# Reading an antibody interface with UPF0235 protein ZRA01_07530

Let's begin with a glutamine, on a strand near the target's N terminus, where two antibody side chains met: one hydrogen-bonded to its backbone, the other to its side chain. It belonged to UPF0235 protein ZRA01_07530 from Betaproteobacteria, and our binder was an antibody Fv.

Target sequence: MSWYAQAADGSLILTLHIQPGARKTEIAGLHGGALKIRLAAPPVDGKANAALLGFLAKTCGVSKSAVELISGDSSRAKRVRLRGADLDRVAGLAGD

Starting antibody: VH: QVQLQQSGPRLVRPSQTLSLTCAISGDSISNSQVAWNWIRQSPSRGLEWLGYTSLSRKQLNDYAVSVKSRITVNPDTSRNQFTLQLNSVTPEDTALYYCARISSEGMRVYWGQGTLVTVSS VL: QSALTQPASVSGSPGQSITISCTGTSSNIGGGYGVSWYQQHPDKAPKVLLYYDNKRPSGVSSRFSGSKSGNTASLTISGLQAEDQADYHCSSQGDVTAGVFGGGTKLTVL

Predicted complex (target, then binder):
Amino acid sequence: MSWYAQAADGSLILTLHIQPGARKTEIAGLHGGALKIRLAAPPVDGKANAALLGFLAKTCGVSKSAVELISGDSSRAKRVRLRGADLDRVAGLAGD
Amino acid sequence: QVQLQQSGPRLVRPSQTLSLTCAISGDSISNSQVAWNWIRQSPSRGLEWLGYTSLSRKQLNDYAVSVKSRITVNPDTSRNQFTLQLNSVTPEDTALYYCARISSEGMRVYWGQGTLVTVSS
Amino acid sequence: QSALTQPASVSGSPGQSITISCTGTSSNIGGGYGVSWYQQHPDKAPKVLLYYDNKRPSGVSSRFSGSKSGNTASLTISGLQAEDQADYHCSSQGDVTAGVFGGGTKLTVL
């Protein structure tokens, strides 16, 4: 099971597991079928969500407007859409 | 300026493999920001997404559940094209087949000219 | 048996507004996945009218607008014109497969 999928329109759908309140924002490998991300943001949904979308935009090299939270506003299990992202760059986020 | 030119047979017998080719000009099959799709259209079922390929460090594919056991979509970097292979066809596979380049940025969709394929004895 | 349900046909007179519905499930439209609308004239490939629910590509008239509520998306065409007579298709991305289409709606301009 992959934590990312490409839609027929070329956009990418990411399945994420979010841990807010961390000392540093970072990708922390896989958690089940999700990419685990630790966020240096308070565990208030609005602030954590904004920090997440900003981090993904920067990390994936797209504008903030190209990153959209699809589901999981108040959940650690989130799905995000990326528009215009480079598949190679995103596929490499899980490490190695 | 992106153009997609389709080629392939117009008549295929039941149980055989349907093979279509989509040649790309004005872009590269290796463009990792787009998806290279096959879509078909029939009077009885309308538009159906069949599957796509994207080429990156590795090839990504996804296929519609209804055809997943019979379909393959492959890029060909040397010829700048991609192909559809649909195995074990039946008359229900009779349709107008399109290839399409789809980009989520600005939702640009470039279609091939379409190939009407009839599956019949 | 399309994953998205559209009315088979709608009609309207020039100058009127019409609305075409597209109903899916919580695993596609209701799950927050974007809805696209395509216009298709006879013997031509479909053309994108709207994407991600209500965004218009460059060159598409502002007479075309979209909305989404729950599991249902809607295309509204205002100021109906004769050239709007065409087939209209909705599509959405699913959780596990890239895209699904509605069965299509034939619009007749009377």

Every structure and every verdict on binding here came from computation, with nothing measured at the bench. I'll mark antibody residues HC or LC for heavy or light chain, numbered sequentially along each; unmarked residues are the target's. Each variant was built on and compared with the best design so far, the reference, and only improvements were carried forward.

## 1. HC S56H + LC D95W

HC Ser56 lay against Leu87 and hydrogen-bonded to Asp88, while LC Asp95 formed a salt bridge with Arg79. The calculation strongly disfavored the double swap. No reliable pose emerged. Tryptophan cannot supply aspartate's charge, but either swap could have been responsible.

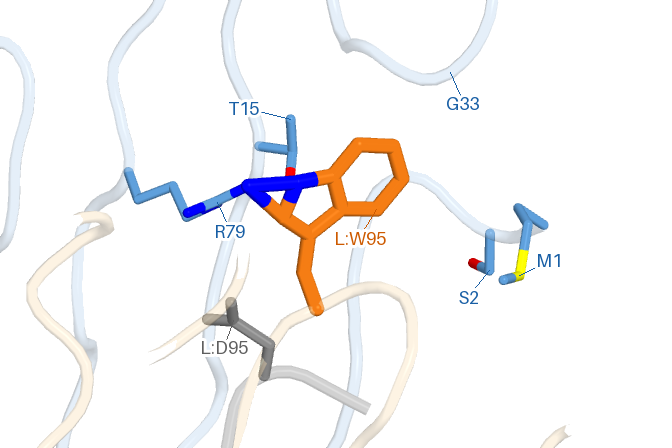
LC D95W near Thr15 and Arg79, with the old side chain gray, the new one orange and target residues blue. These views use one predicted model apiece and draw its polar contacts as dashes; the text goes by what most predictions agree on, which may be fewer bonds.

## 2. HC S54Y + LC Y52R

HC Ser54 hydrogen-bonded to our glutamine, Gln6; LC Tyr52 bonded to Asp9 and rested against Arg81 and Arg83. This pair of swaps was predicted to be highly deleterious, and the geometry was uncertain. An arginine beside two others might be repelled, though that swap was never isolated.

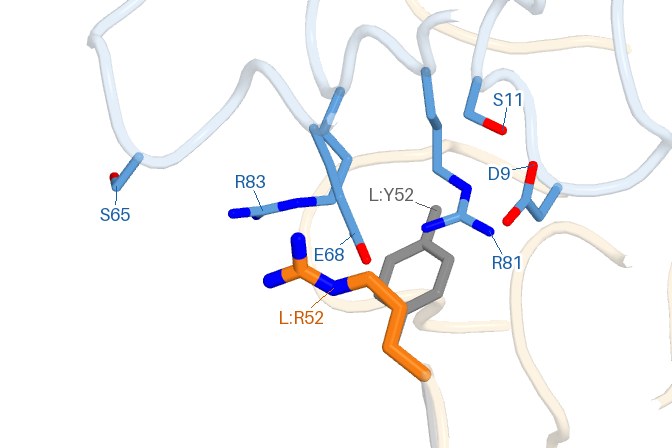
LC Y52R, overlaid on the reference pose, near Asp9, Arg81 and Arg83.

## 3. HC Y52K

Now take the glutamine's other partner, HC Tyr52 in CDR-H2, which leaned on Gln6 and hydrogen-bonded to its backbone. Lysine was heavily disfavored. Its contacts could not be assigned, but a flexible, charged chain probably made a poor substitute for the ring and hydroxyl.

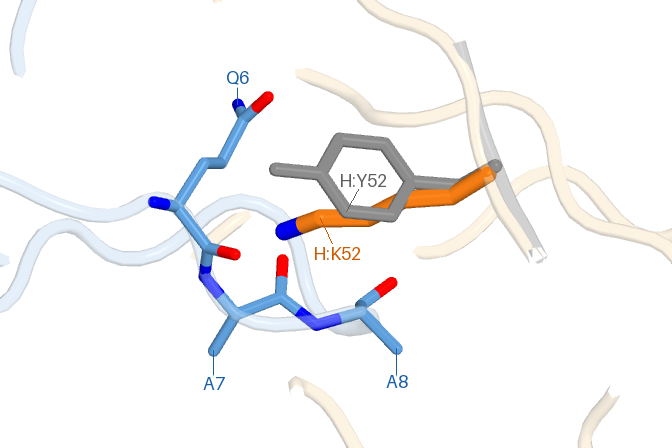
HC Y52K, overlaid on the reference pose, beside Gln6, Ala7 and Ala8.

## 4. HC S54N

Here asparagine replaced HC Ser54, which bonded to the Gln6 side chain. The swap was predicted to be neutral. Asparagine touched Gln6 without the hydrogen bond, and nearby light-chain contacts shifted, suggesting that this bond was dispensable.

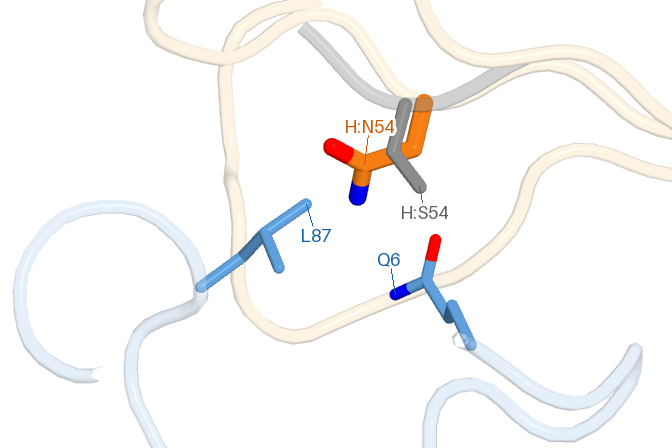
HC S54N with Gln6 and Leu87.

## 5. HC Y52Q

Back to HC Tyr52 and its hold on the Gln6 backbone, this time swapped for glutamine. The calculation disfavored it sharply and gave no dependable pose. Since charged and uncharged replacements both fared badly, I would infer that the aromatic ring mattered, perhaps by positioning the hydroxyl.

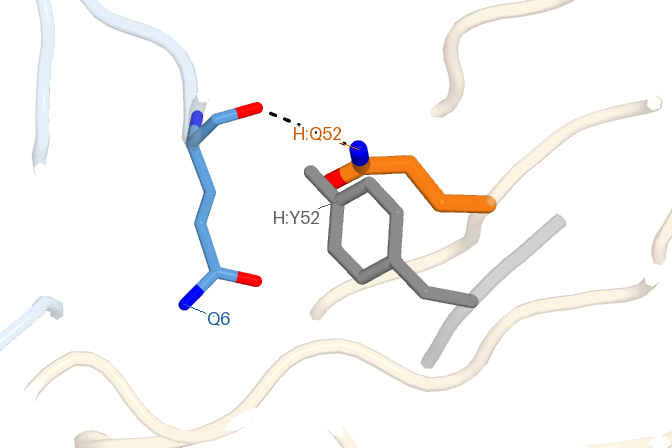
HC Y52Q beside Gln6.

## 6. HC A35L + LC G32A

HC Ala35 in CDR-H1 only grazed Gln6, Ala7, Ala8 and Gly10; the backbone of LC Gly32 in CDR-L1 hydrogen-bonded to Arg81. Enlarging both was predicted to be severely deleterious. Without a trustworthy pose, this variant alone could not separate the two effects.

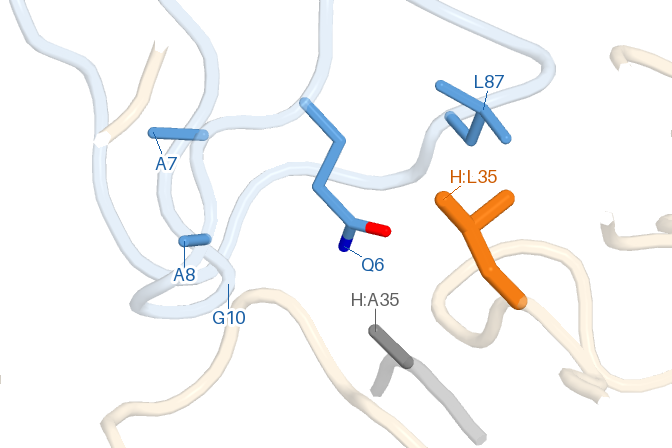
HC A35L among Gln6, Ala7, Ala8, Gly10 and Leu87.

## 7. HC A35S + LC G34P

Both original residues made only glancing contact, HC Ala35 around Gln6 and LC Gly34 with Arg81. The variant was disfavored, its placement unresolved. Proline may have constrained CDR-L1, or serine's hydroxyl may have lacked a partner.

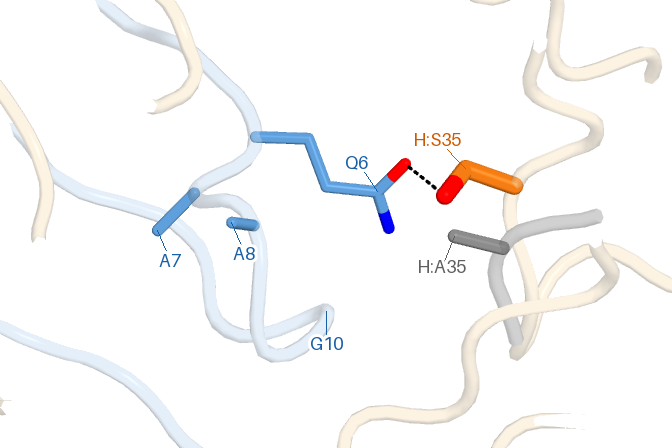
HC A35S near Gln6, Ala7, Ala8 and Gly10.

## 8. LC G34M

What about changing only LC Gly34, which brushed Arg81? Methionine was predicted to be strongly deleterious. There was no reliable pose to inspect, but the loop may have needed glycine's small size or backbone freedom.

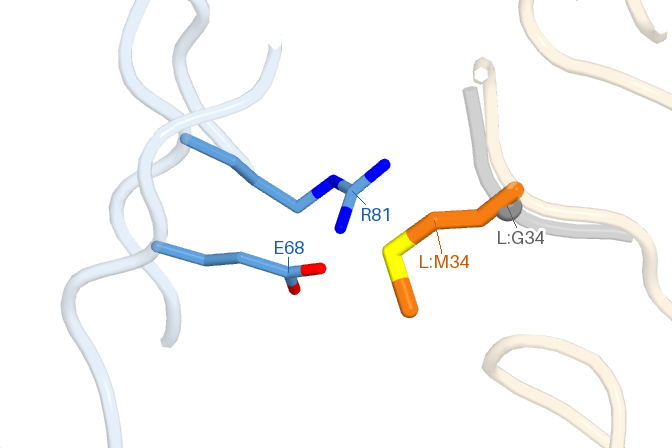
LC G34M, overlaid on the reference pose, near Glu68 and Arg81.

## 9. LC G32A

This swap added a methyl group to LC Gly32, whose backbone bonded to Arg81. The calculation disfavored it and left the pose uncertain. Perhaps that bond required a conformation easier for glycine. The penalty was smaller than in variant 6, suggesting that HC A35L had added a cost there.

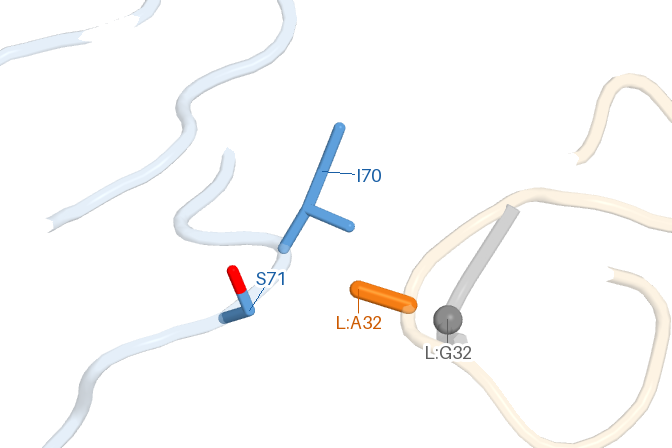
LC G32A, overlaid on the reference pose, near Ile70 and Ser71.

## 10. HC S56G

Next, HC Ser56 gave up the side chain that contacted Leu87 and bonded to Asp88 on the target's helix. The prediction was neutral. Glycine hardly reached either residue, so the serine's hydrogen bond apparently contributed little. Our reference was still the starting antibody.

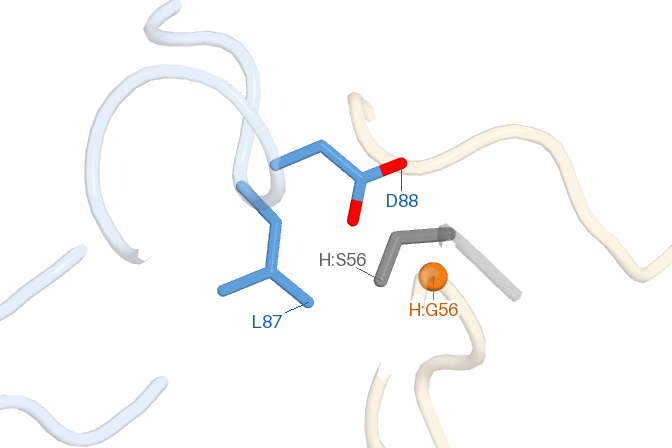
HC S56G beside Leu87 and Asp88.

## 11. HC Q33R + HC I102Y

HC Gln33 in CDR-H1 bonded to the Gly84 backbone and touched Asp86; HC Ile102 in CDR-H3 sat against Ala8 and Asp9. The calculation strongly favored this variant, and it became the reference.

HC Arg33 kept both contacts, and HC Tyr102 rested on Asp9. Positive charge near Asp86 plausibly helped, although no salt bridge appeared in this model, and tyrosine offered a broader surface. Neither swap could take sole credit.

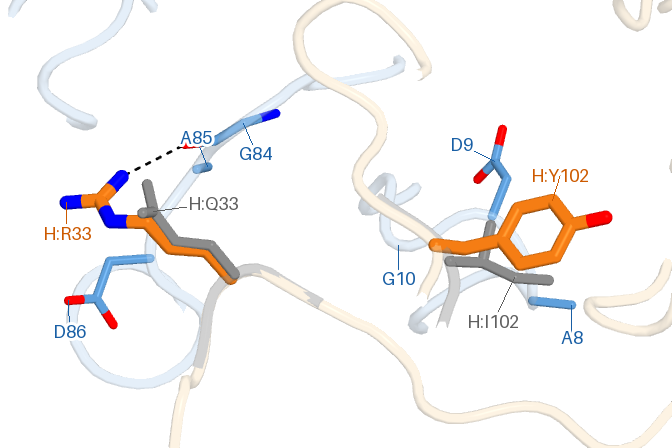
HC Q33R + HC I102Y with Ala8, Asp9, Gly84 and Asp86.

## 12. HC L55A

HC Leu55, in CDR-H2, had no consistent contact with the target. Trimming it to alanine was predicted to be beneficial, and the swap joined the reference. Alanine made no lasting contact either, but HC Lys58 now reached Ala91 and bonded through its backbone to Asp88. The smaller residue may have let the loop settle against the helix.

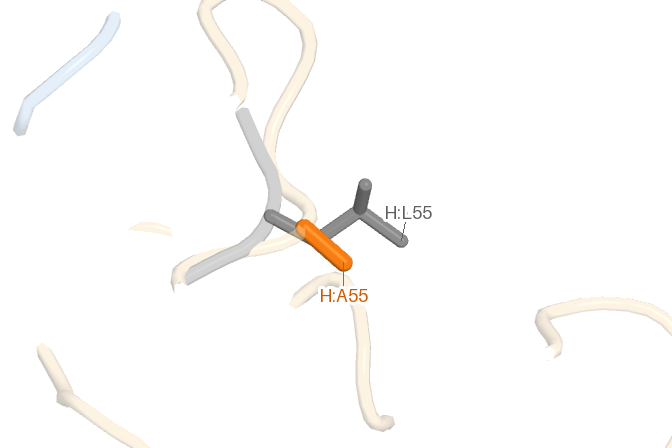
HC L55A, with no target residue close enough to draw.

## 13. HC R33W

Tryptophan then replaced HC Arg33, the partner of Asp86 and the Gly84 backbone. This was predicted to be deleterious. The ring covered Gly84, Ala85 and Asp86, but the hydrogen bond disappeared, as did the helix contacts of HC Lys58. Added packing apparently could not repay those losses.

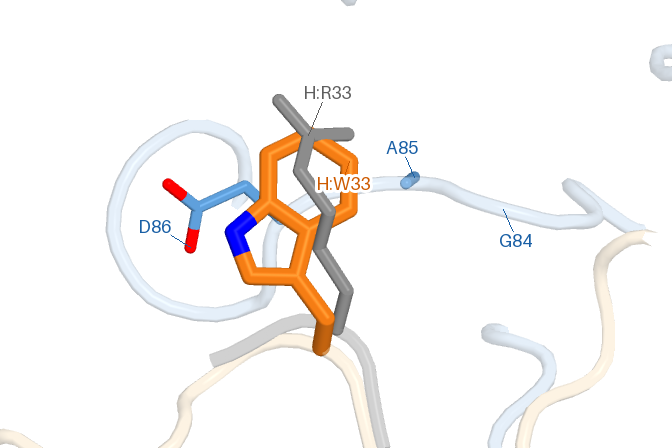
HC R33W against Gly84, Ala85 and Asp86.

## 14. HC K58L + HC G106Q

HC Lys58 contacted Asp88 and Ala91, while HC Gly106 skimmed Arg83. Together the swaps came out neutral in the calculation. Leucine nestled against Tyr4, Leu87 and Ala91; glutamine found no steady partner. Backbone bonds to Asp88 and, from HC Ser104, to Asp9 were lost, possibly offsetting the new hydrophobic contact.

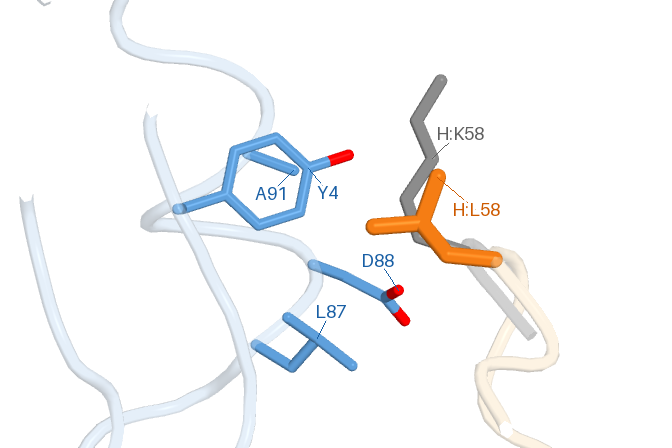
HC K58L with Tyr4, Leu87, Asp88 and Ala91.

## 15. HC R57H

HC Arg57 engaged Asp88 through packing, a backbone hydrogen bond and a salt bridge. Histidine was predicted to be neutral. It hydrogen-bonded to Asp88, which suggested that a polar partner could serve here without a full positive charge.

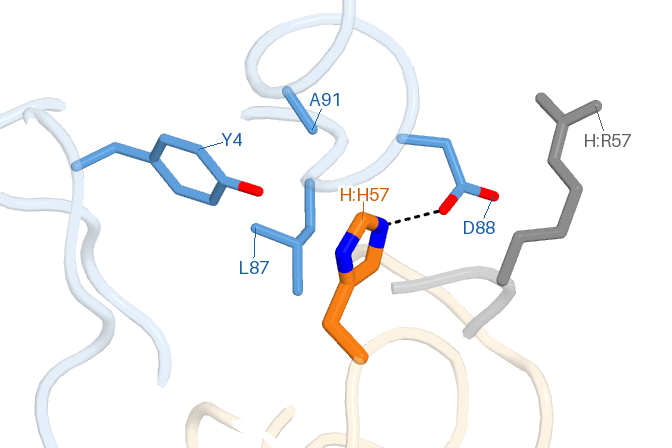
HC R57H near Tyr4, Leu87, Asp88 and Ala91, with the reference overlaid on the variant's pose.

## 16. HC V34N

HC Val34 in CDR-H1 scarcely touched Gln6. Asparagine was strongly disfavored by the calculation. Its own contact was just as faint, but HC Ser32 lost its backbone bond with Leu87, and HC Ser104 its bond to the Ser11 backbone. Valine probably supported the loop's shape in a way a polar amide could not.

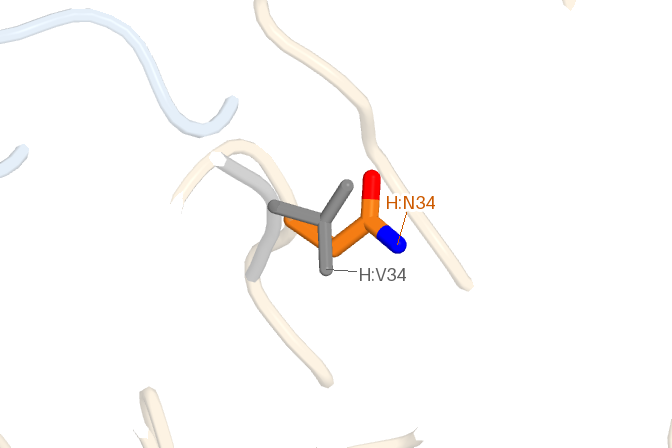
HC V34N, with no target residue within drawing range.

## 17. HC A35F

We return to HC Ala35, lightly touching Gln6, Ala7, Ala8 and Gly10. Phenylalanine was predicted to be beneficial and entered the reference.

Its ring lay against Gln6, Leu12 and Leu87. HC Arg33 gained a salt bridge with Asp86, and HC Asn37 bonded to Gln6, while contacts with Ala8 were lost. The ring likely filled a hydrophobic space between strand and helix. Leucine had appeared unhelpful here, so ring shape or the intervening swaps may have mattered.

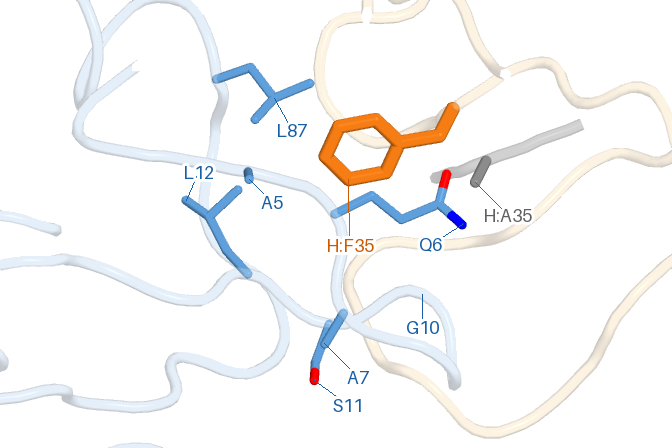
HC A35F among Gln6, Leu12 and Leu87.

## 18. HC V34M + HC L60I

By now HC Val34 grazed Leu87, and HC Leu60 rested on Tyr4. The calculation rated these swaps neutral, leaving the reference unchanged. Both contacts persisted, consistent with hydrophobic character mattering more than exact shape at these positions.

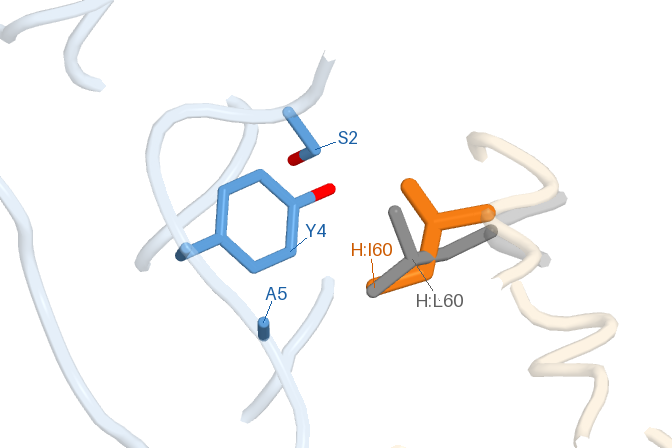
HC L60I near Ser2, Tyr4 and Ala5.

## The resulting design

The best design was variant 17, carrying HC Q33R + HC A35F + HC L55A + HC I102Y. The calculation favored it greatly over the start and modelled its interface with confidence.

Final antibody: VH: QVQLQQSGPRLVRPSQTLSLTCAISGDSISNSRVFWNWIRQSPSRGLEWLGYTSASRKQLNDYAVSVKSRITVNPDTSRNQFTLQLNSVTPEDTALYYCARYSSEGMRVYWGQGTLVTVSS VL: QSALTQPASVSGSPGQSITISCTGTSSNIGGGYGVSWYQQHPDKAPKVLLYYDNKRPSGVSSRFSGSKSGNTASLTISGLQAEDQADYHCSSQGDVTAGVFGGGTKLTVL

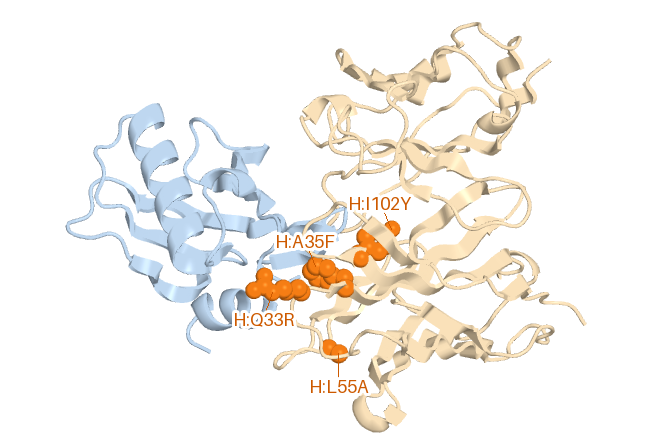
The final complex, with the target pale blue, the antibody pale orange and the changed side chains as orange spheres.

So what did this target want? The predictions favored an aromatic ring at HC 35 against Leu12 and Leu87, and tyrosine at HC 52 holding Gln6. They favored arginine at HC 33, facing Gly84 and Asp86, together with tyrosine at HC 102 over Asp9. On the light chain, LC Tyr33 bonded to Arg79 and LC Tyr52 lay against Arg81 and Arg83, though neither was tested alone.

Behind those contacts, the calculation preferred small alanine at HC 55, a hydrophobic residue at HC 34, and glycines at LC 32 and LC 34. It tolerated asparagine at HC 54, glycine at HC 56 and histidine at HC 57. The swaps to avoid, by these predictions, were those that removed the ring at HC 52, put tryptophan at HC 33, made HC 34 polar or added side chains to those two glycines.